Researcher: A helical phenylalanine, with arginines and an aspartate nearby, marks this site on the zinc finger CHC2-type domain-containing protein from Thiomonas.

The target is: MMPTRSRVPPAKSRAALLSQKPLGRFDRSLLPDPAEFYSRELGTLKGCGAWRDAVCPFHNDTKPSLRVKLETGAWHCFVCGEGGGDVLAFHRRKTGQSFIDACKSLGCWVEG

The starting 84-residue minibinder is: SLKMLLENILTIAQTPGNSTNIREFIKDVFGEEFKEMMKKSGLKGKLIFIEVLENEIKKLEKDEKYKDNVEVLKEVIEQIKKIQ

Backbone model:
Amino acid sequence: MMPTRSRVPPAKSRAALLSQKPLGRFDRSLLPDPAEFYSRELGTLKGCGAWRDAVCPFHNDTKPSLRVKLETGAWHCFVCGEGGGDVLAFHRRKTGQSFIDACKSLGCWVEG
Amino acid sequence: SLKMLLENILTIAQTPGNSTNIREFIKDVFGEEFKEMMKKSGLKGKLIFIEVLENEIKKLEKDEKYKDNVEVLKEVIEQIKKIQ
Repeated sequence: MMPTRSRVPPAKSRAALLSQKPLGRFDRSLLPDPAEFYSRELGTLKGCGAWRDAVCPFHNDTKPSLRVKLETGAWHCFVCGEGGGDVLAFHRRKTGQSFIDACKSLGCWVEG
Repeated sequence: SLKMLLENILTIAQTPGNSTNIREFIKDVFGEEFKEMMKKSGLKGKLIFIEVLENEIKKLEKDEKYKDNVEVLKEVIEQIKKIQ
């Protein structure tokens, strides 16, 4: 097989072909476990049952006003109104990372 | 790949309270490459993309916990309509 690339595009066209790399995907099943994640981020989680309580990091408060759901990672502060449906939303709010970068940080982005 | 883009949007939208995740995902991928992909797909591709989102909205809007997610999906549809 000769290296002749009669079908090999010019250098500019090769760059265009490389730019068509498949988009990766968010894999919800790869999100960290909410109990482990929130314990690491917030310290001791208080209460029993499906929801736990912690001090909210998004406003100045000494009372536990943040609720986190261990099954789903949903979270809500009933004082400042911040909330989200999963640990990814919490991570993005706390760090300011883009969606894809936050997914990569948490290990839930699958490259294409 | 429009298929992967749609699959990501739908996966994010199926978790209640994910409107900010949807917005930020769109912000990450809504650039010149996305606009060119939609233009190359032509009117048929745009209509299929919109139809998939509209069908998901119909499923999700039955439950109030998805209200904010649904609002963001409608915004995405409007953005797609503006692409020439």

Modeller: Every structure and every effect on binding here is a computational prediction, not an experimental measurement. Each candidate is compared with the parent, the best design so far.

Researcher: Binder Thr11 rests against target Phe26, and its backbone hydrogen-bonds to Arg28. What does the swap T11M do?

Modeller: It scores below the parent. Methionine touches both target residues, but the hydrogen bond goes, and binder Thr15 leaves target Gly85. The longer side chain may nudge the adjoining loop.

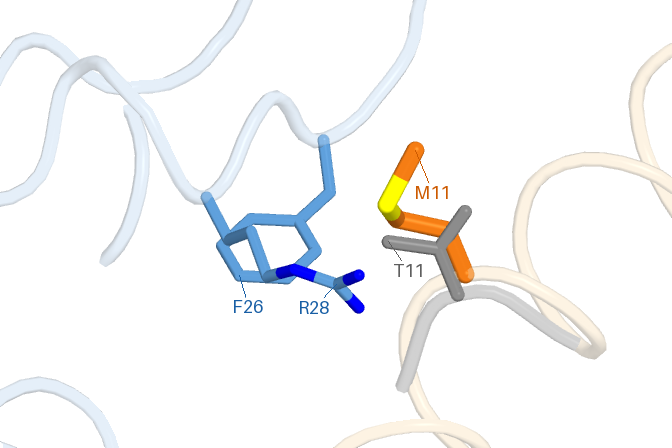
T11M, with the old side chain gray, the new one orange, and target Phe26 and Arg28 blue. Here and below, any dashes link polar atoms that lie close in one sampled model; the text follows the consensus of the predictions, so the two can differ.

Researcher: And F25W, where the binder's ring meets target Phe99?

Modeller: It is predicted to weaken binding greatly. No reliable bound arrangement emerges, possibly because tryptophan is too bulky here.

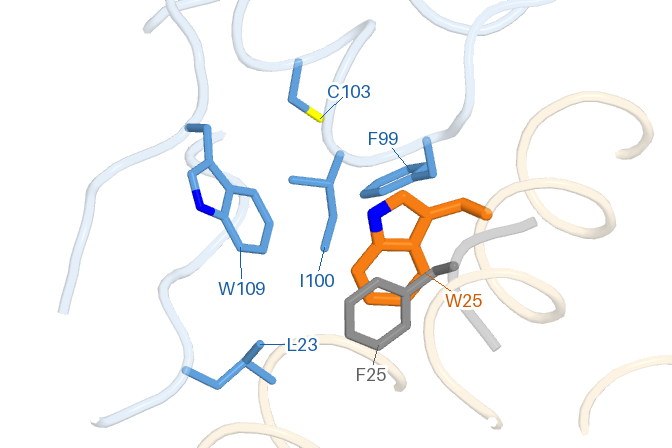
F25W overlaid on the parent's pose, near target Leu23, Phe99 and Trp109.

Researcher: Binder Asn18 hydrogen-bonds to target Asp86. How does N18D fare?

Modeller: It comes out far behind in the prediction, with no dependable placement. Two neighbouring carboxylates probably repel.

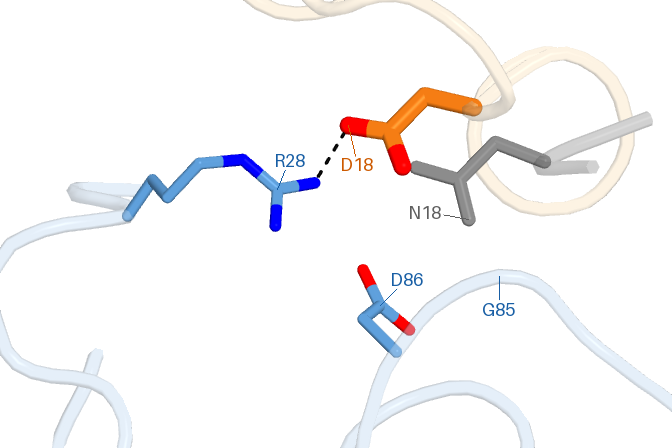
N18D with target Arg28, Gly85 and Asp86.

Researcher: What about N8L? Binder Asn8 hydrogen-bonds to the backbone of target Gly24 and Phe26 and lies against Arg25.

Modeller: It scores far below the parent, and its docking is uncertain. Leucine is similar in size but cannot make those bonds, which suggests the amide matters.

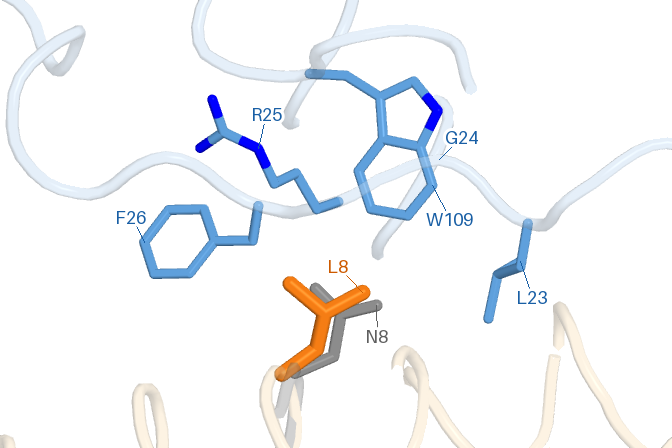
N8L on the parent's pose, beside target Gly24, Arg25 and Phe26.

Researcher: Binder Asn21 hydrogen-bonds to target Asp86 and Arg92 and touches Leu88, Ala89 and Phe99. What happens with N21D?

Modeller: It is a poorer predicted binder. Aspartate forms a salt bridge with Arg92 and keeps Phe99, but puts like charge near Asp86. Binder Gly17 also loses its backbone bond to target Gly85. A neutral amide probably suits a position between opposite charges better.

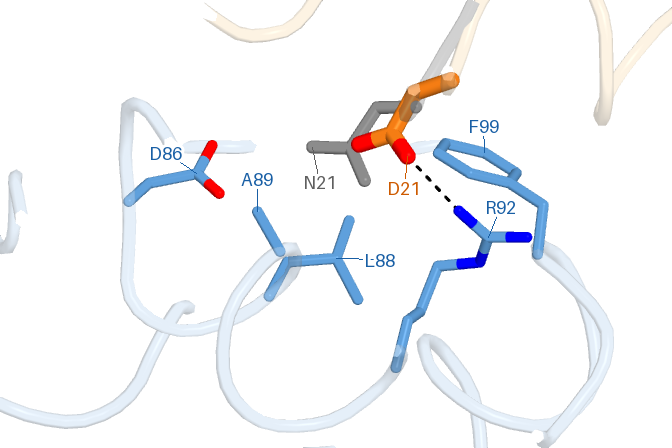
N21D among target Asp86, Arg92 and Phe99.

Researcher: Binder Gln79 has no lasting contact with the target. What of Q79K?

Modeller: It scores above the parent and is carried forward. Lysine makes no lasting contact either, so the interface doesn't explain the gain.

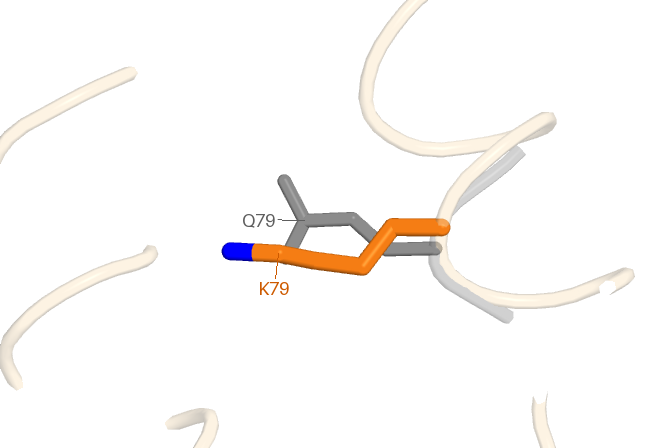
Q79K, with no target residue close enough to draw.

Researcher: Suppose N8D, F25I and E33F come together. Binder Asn8 bonds to the target backbone, Phe25 meets target Phe99, and Glu33 only grazes target Gln20.

Modeller: The set is predicted to be very harmful, leaving no trustworthy complex. Aspartate cannot donate hydrogen bonds as asparagine does, but no swap can be blamed individually.

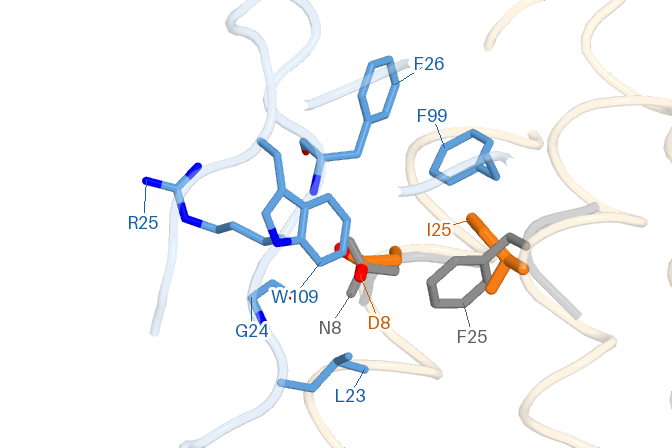
N8D and F25I on the parent's pose, with target Gly24, Phe26 and Phe99.

Researcher: How about K3E, N18Q and T20S? In the binder, Lys3 has no stable partner, Asn18 bonds to target Asp86, and Thr20 to target Arg92.

Modeller: This candidate comes out ahead in the prediction and becomes the parent. Gln18 hydrogen-bonds to target Arg28 as well as Asp86, Ser20 holds Arg92 through side chain and backbone, and Glu3 stays unengaged. Binder Thr15 shifts its packing from target Gly85 to Arg28. The added bonds may help, though the credit belongs to the set.

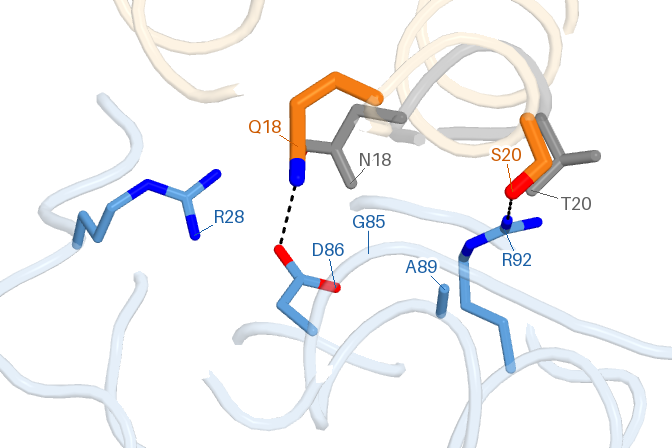
N18Q and T20S with target Arg28, Asp86 and Arg92.

Researcher: Take T15K, S20Y and F25L. The old binder residues contact target Arg28, Arg92 and Phe99, respectively.

Modeller: That is a much poorer predicted binder, whose position is unresolved. Lysine might repel Arg28, tyrosine might crowd Arg92, and leucine lacks the ring, but these effects aren't separated.

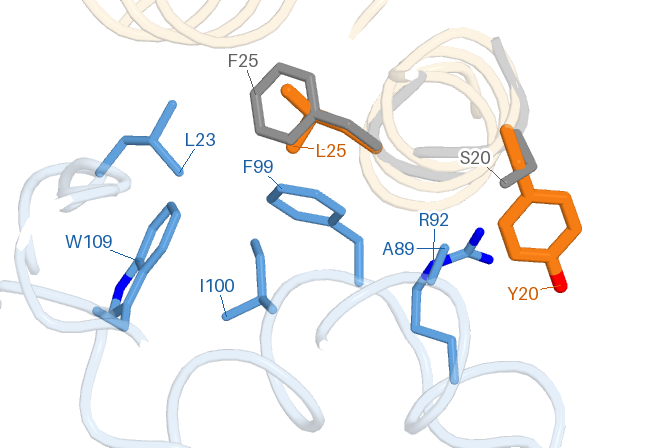
S20Y and F25L on the parent's pose, near target Arg92 and Phe99.

Researcher: Binder Met4 leans on target Leu23. What does M4Y give?

Modeller: A candidate that scores far below the parent. Tyrosine keeps Leu23 and adds target Pro22, while binder Asn21 loses target Ala89. Those modest changes don't account for so large a drop.

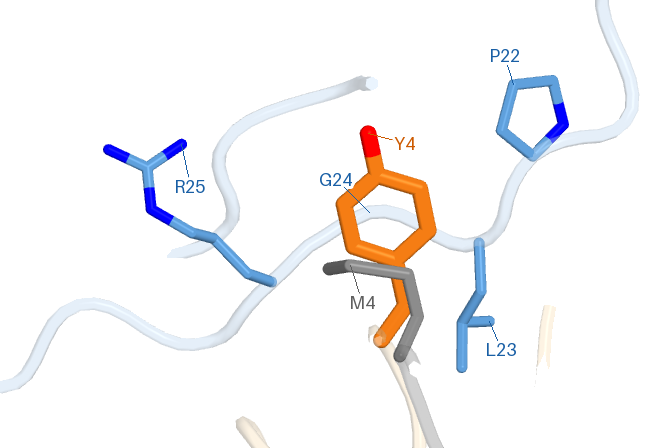
M4Y beside target Pro22, Leu23 and Arg25.

Researcher: And Q18H, replacing the binder glutamine that bridges target Arg28 and Asp86?

Modeller: It is predicted to weaken binding sharply, and no clear binding mode appears. Perhaps the rigid ring fits this loop poorly.

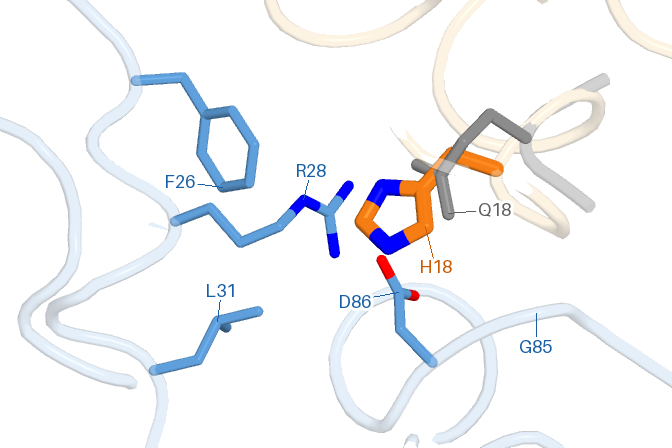
Q18H on the parent's pose, with target Arg28 and Asp86.

Researcher: What does N8Y do to the binder, where asparagine bonds to the backbone of target Gly24 and Phe26?

Modeller: It falls far behind in the prediction and cannot be placed with confidence. As with leucine, losing the compact amide is the likely cause.

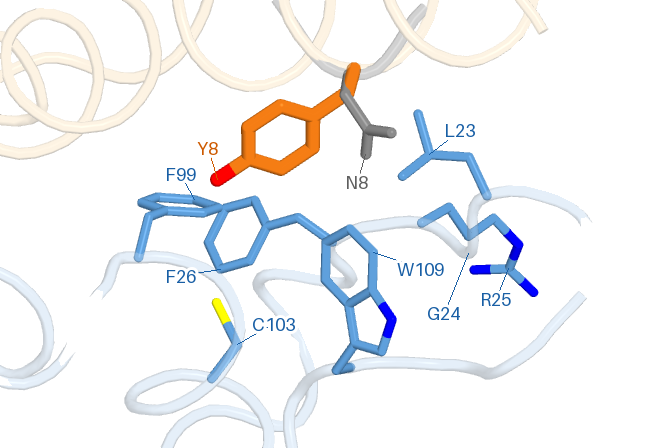
N8Y on the parent's pose, near target Gly24, Phe26 and Trp109.

Researcher: Consider I12R, Q18A and N21Q. Binder Ile12 sits against target Phe26 and Phe99, while binder Gln18 and Asn21 link target Asp86 to Arg28 and Arg92, respectively.

Modeller: Together they score far below the parent, without a credible docking. Burying arginine's charge between aromatic rings could be costly, though that swap isn't isolated.

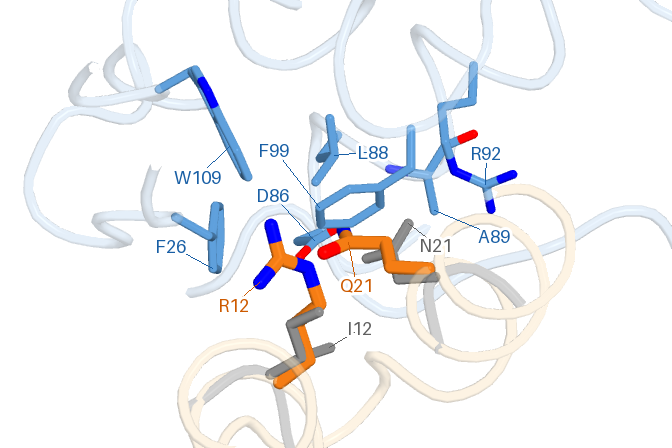
N21Q and I12R on the parent's pose, with target Phe26, Asp86 and Phe99.

Researcher: What about S20A, N21D and F25L? Binder Ser20 and Asn21 both bond to target Arg92, Asn21 also to Asp86, and binder Phe25 touches target Phe99.

Modeller: The combination is predicted to be very harmful, and the bound geometry is uncertain. N21D is already unfavorable alone in an earlier parent, and removing a hydroxyl and a ring may compound that.

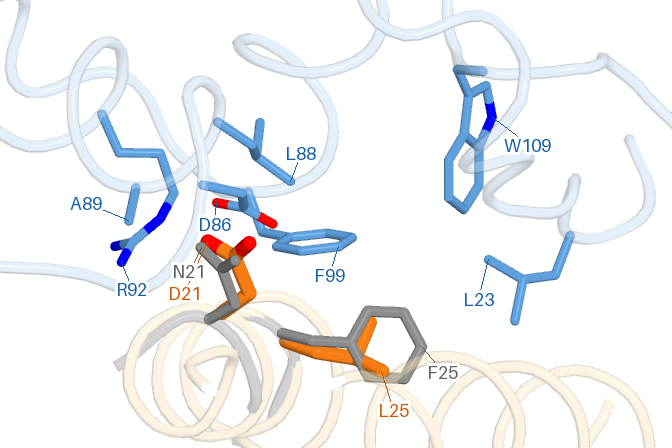
N21D and F25L on the parent's pose, near target Asp86, Arg92 and Phe99.

Researcher: Binder Asp28 touches target Ser98, Phe99 and Ile100, hydrogen-bonding to the backbone of the latter two. How does D28E do?

Modeller: It is predicted to strengthen binding, and it joins the parent. Glutamate keeps both backbone bonds and the Ile100 contact, and now hydrogen-bonds to Ser98. Its extra reach probably seats the carboxylate better at the start of this target helix, where backbone NH groups welcome negative charge.

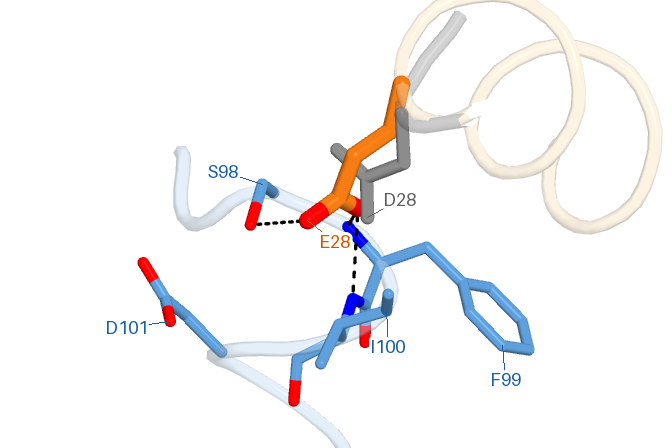
D28E with the old binder laid onto the new pose, beside target Ser98, Phe99 and Ile100.

Researcher: And Q18A alone, at the binder residue bonded to target Arg28 and Asp86?

Modeller: It is predicted to be harmless, scoring about level, so the parent keeps Gln18. Alanine has no lasting contact, but binder Thr11 now touches target Arg28, and binder Thr15 moves its packing from Arg28 to Gly85 and Asp86, perhaps compensating. So aspartate and histidine probably suffer here from charge or shape more than from lost bonds.

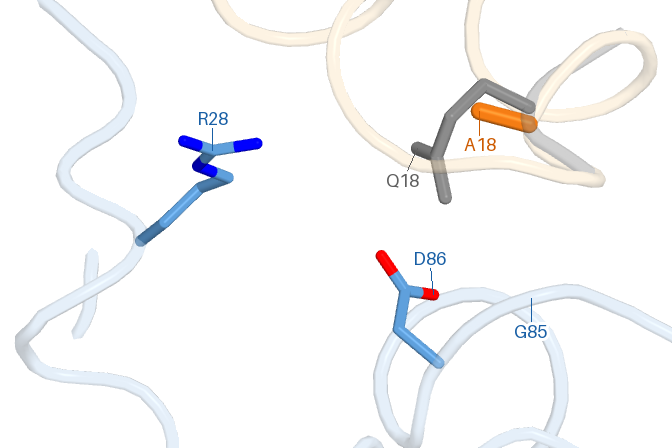
Q18A with target Arg28, Gly85 and Asp86.

Researcher: What of L2M, G17Q and E33L? Of these binder positions only Gly17 steadily engages the target, backbone to backbone with Gly85.

Modeller: The candidate is a far poorer predicted binder, with no settled placement. The loop may need a conformation that favors glycine, although the other swaps could contribute.

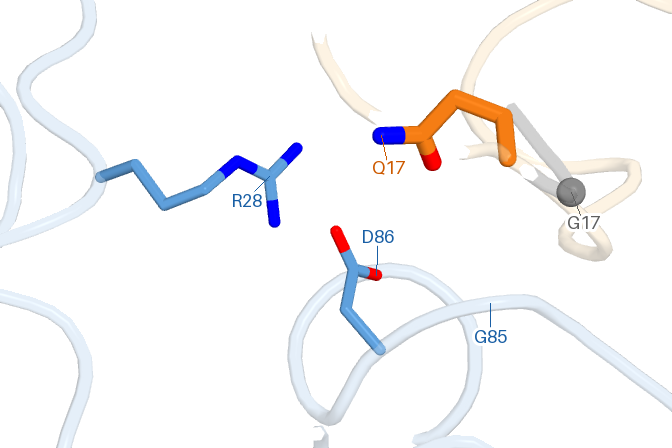
G17Q on the parent's pose, near target Gly85 and Asp86.

Researcher: And S1L, I12D and F25D? Binder Ser1 has no regular partner, Ile12 contacts target Phe26 and Phe99, and binder Phe25 shares that Phe99.

Modeller: They come out far behind in the prediction, and no convincing complex forms. Carboxylates against a hydrophobic patch are a plausible cause, but each swap's share is unknown.

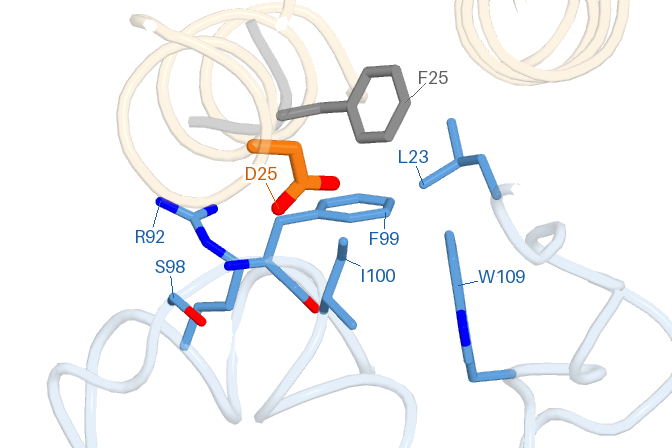
F25D on the parent's pose, with target Leu23, Phe99 and Trp109.

Researcher: Which design is best overall?

Modeller: The one carrying K3E, N18Q, T20S, D28E and Q79K. It scores far above the start, and its interface is predicted with confidence.

Its sequence is: SLEMLLENILTIAQTPGQSSNIREFIKEVFGEEFKEMMKKSGLKGKLIFIEVLENEIKKLEKDEKYKDNVEVLKEVIEKIKKIQ

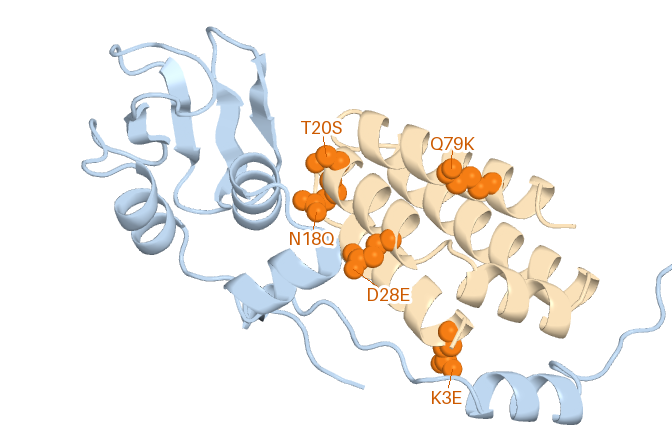
The final complex, with the target pale blue, the binder pale orange, and side chains that differ from the start as orange spheres.

Researcher: So what does this target want from a binder?

Modeller: The predictions favor a hydrophobic centre, with binder Ile12 against target Phe26 and Phe99, and binder Phe25 against Phe99. Around it they favor bonds to the target backbone, from an amide at binder position 8, glycine at 17, and glutamate in preference to aspartate at 28. Neutral Asn21 suits the gap between target Asp86 and Arg92, while small hydroxyl residues at binder positions 15 and 20 meet the arginines. Position 18 accepts glutamine or alanine.

The predictions disfavor aspartate near target Asp86, histidine at binder position 18, replacing Asn8, and the larger side chains tried at 4, 11 and 25. Charge in the hydrophobic centre also looks unfavorable, though that evidence comes only from combined swaps.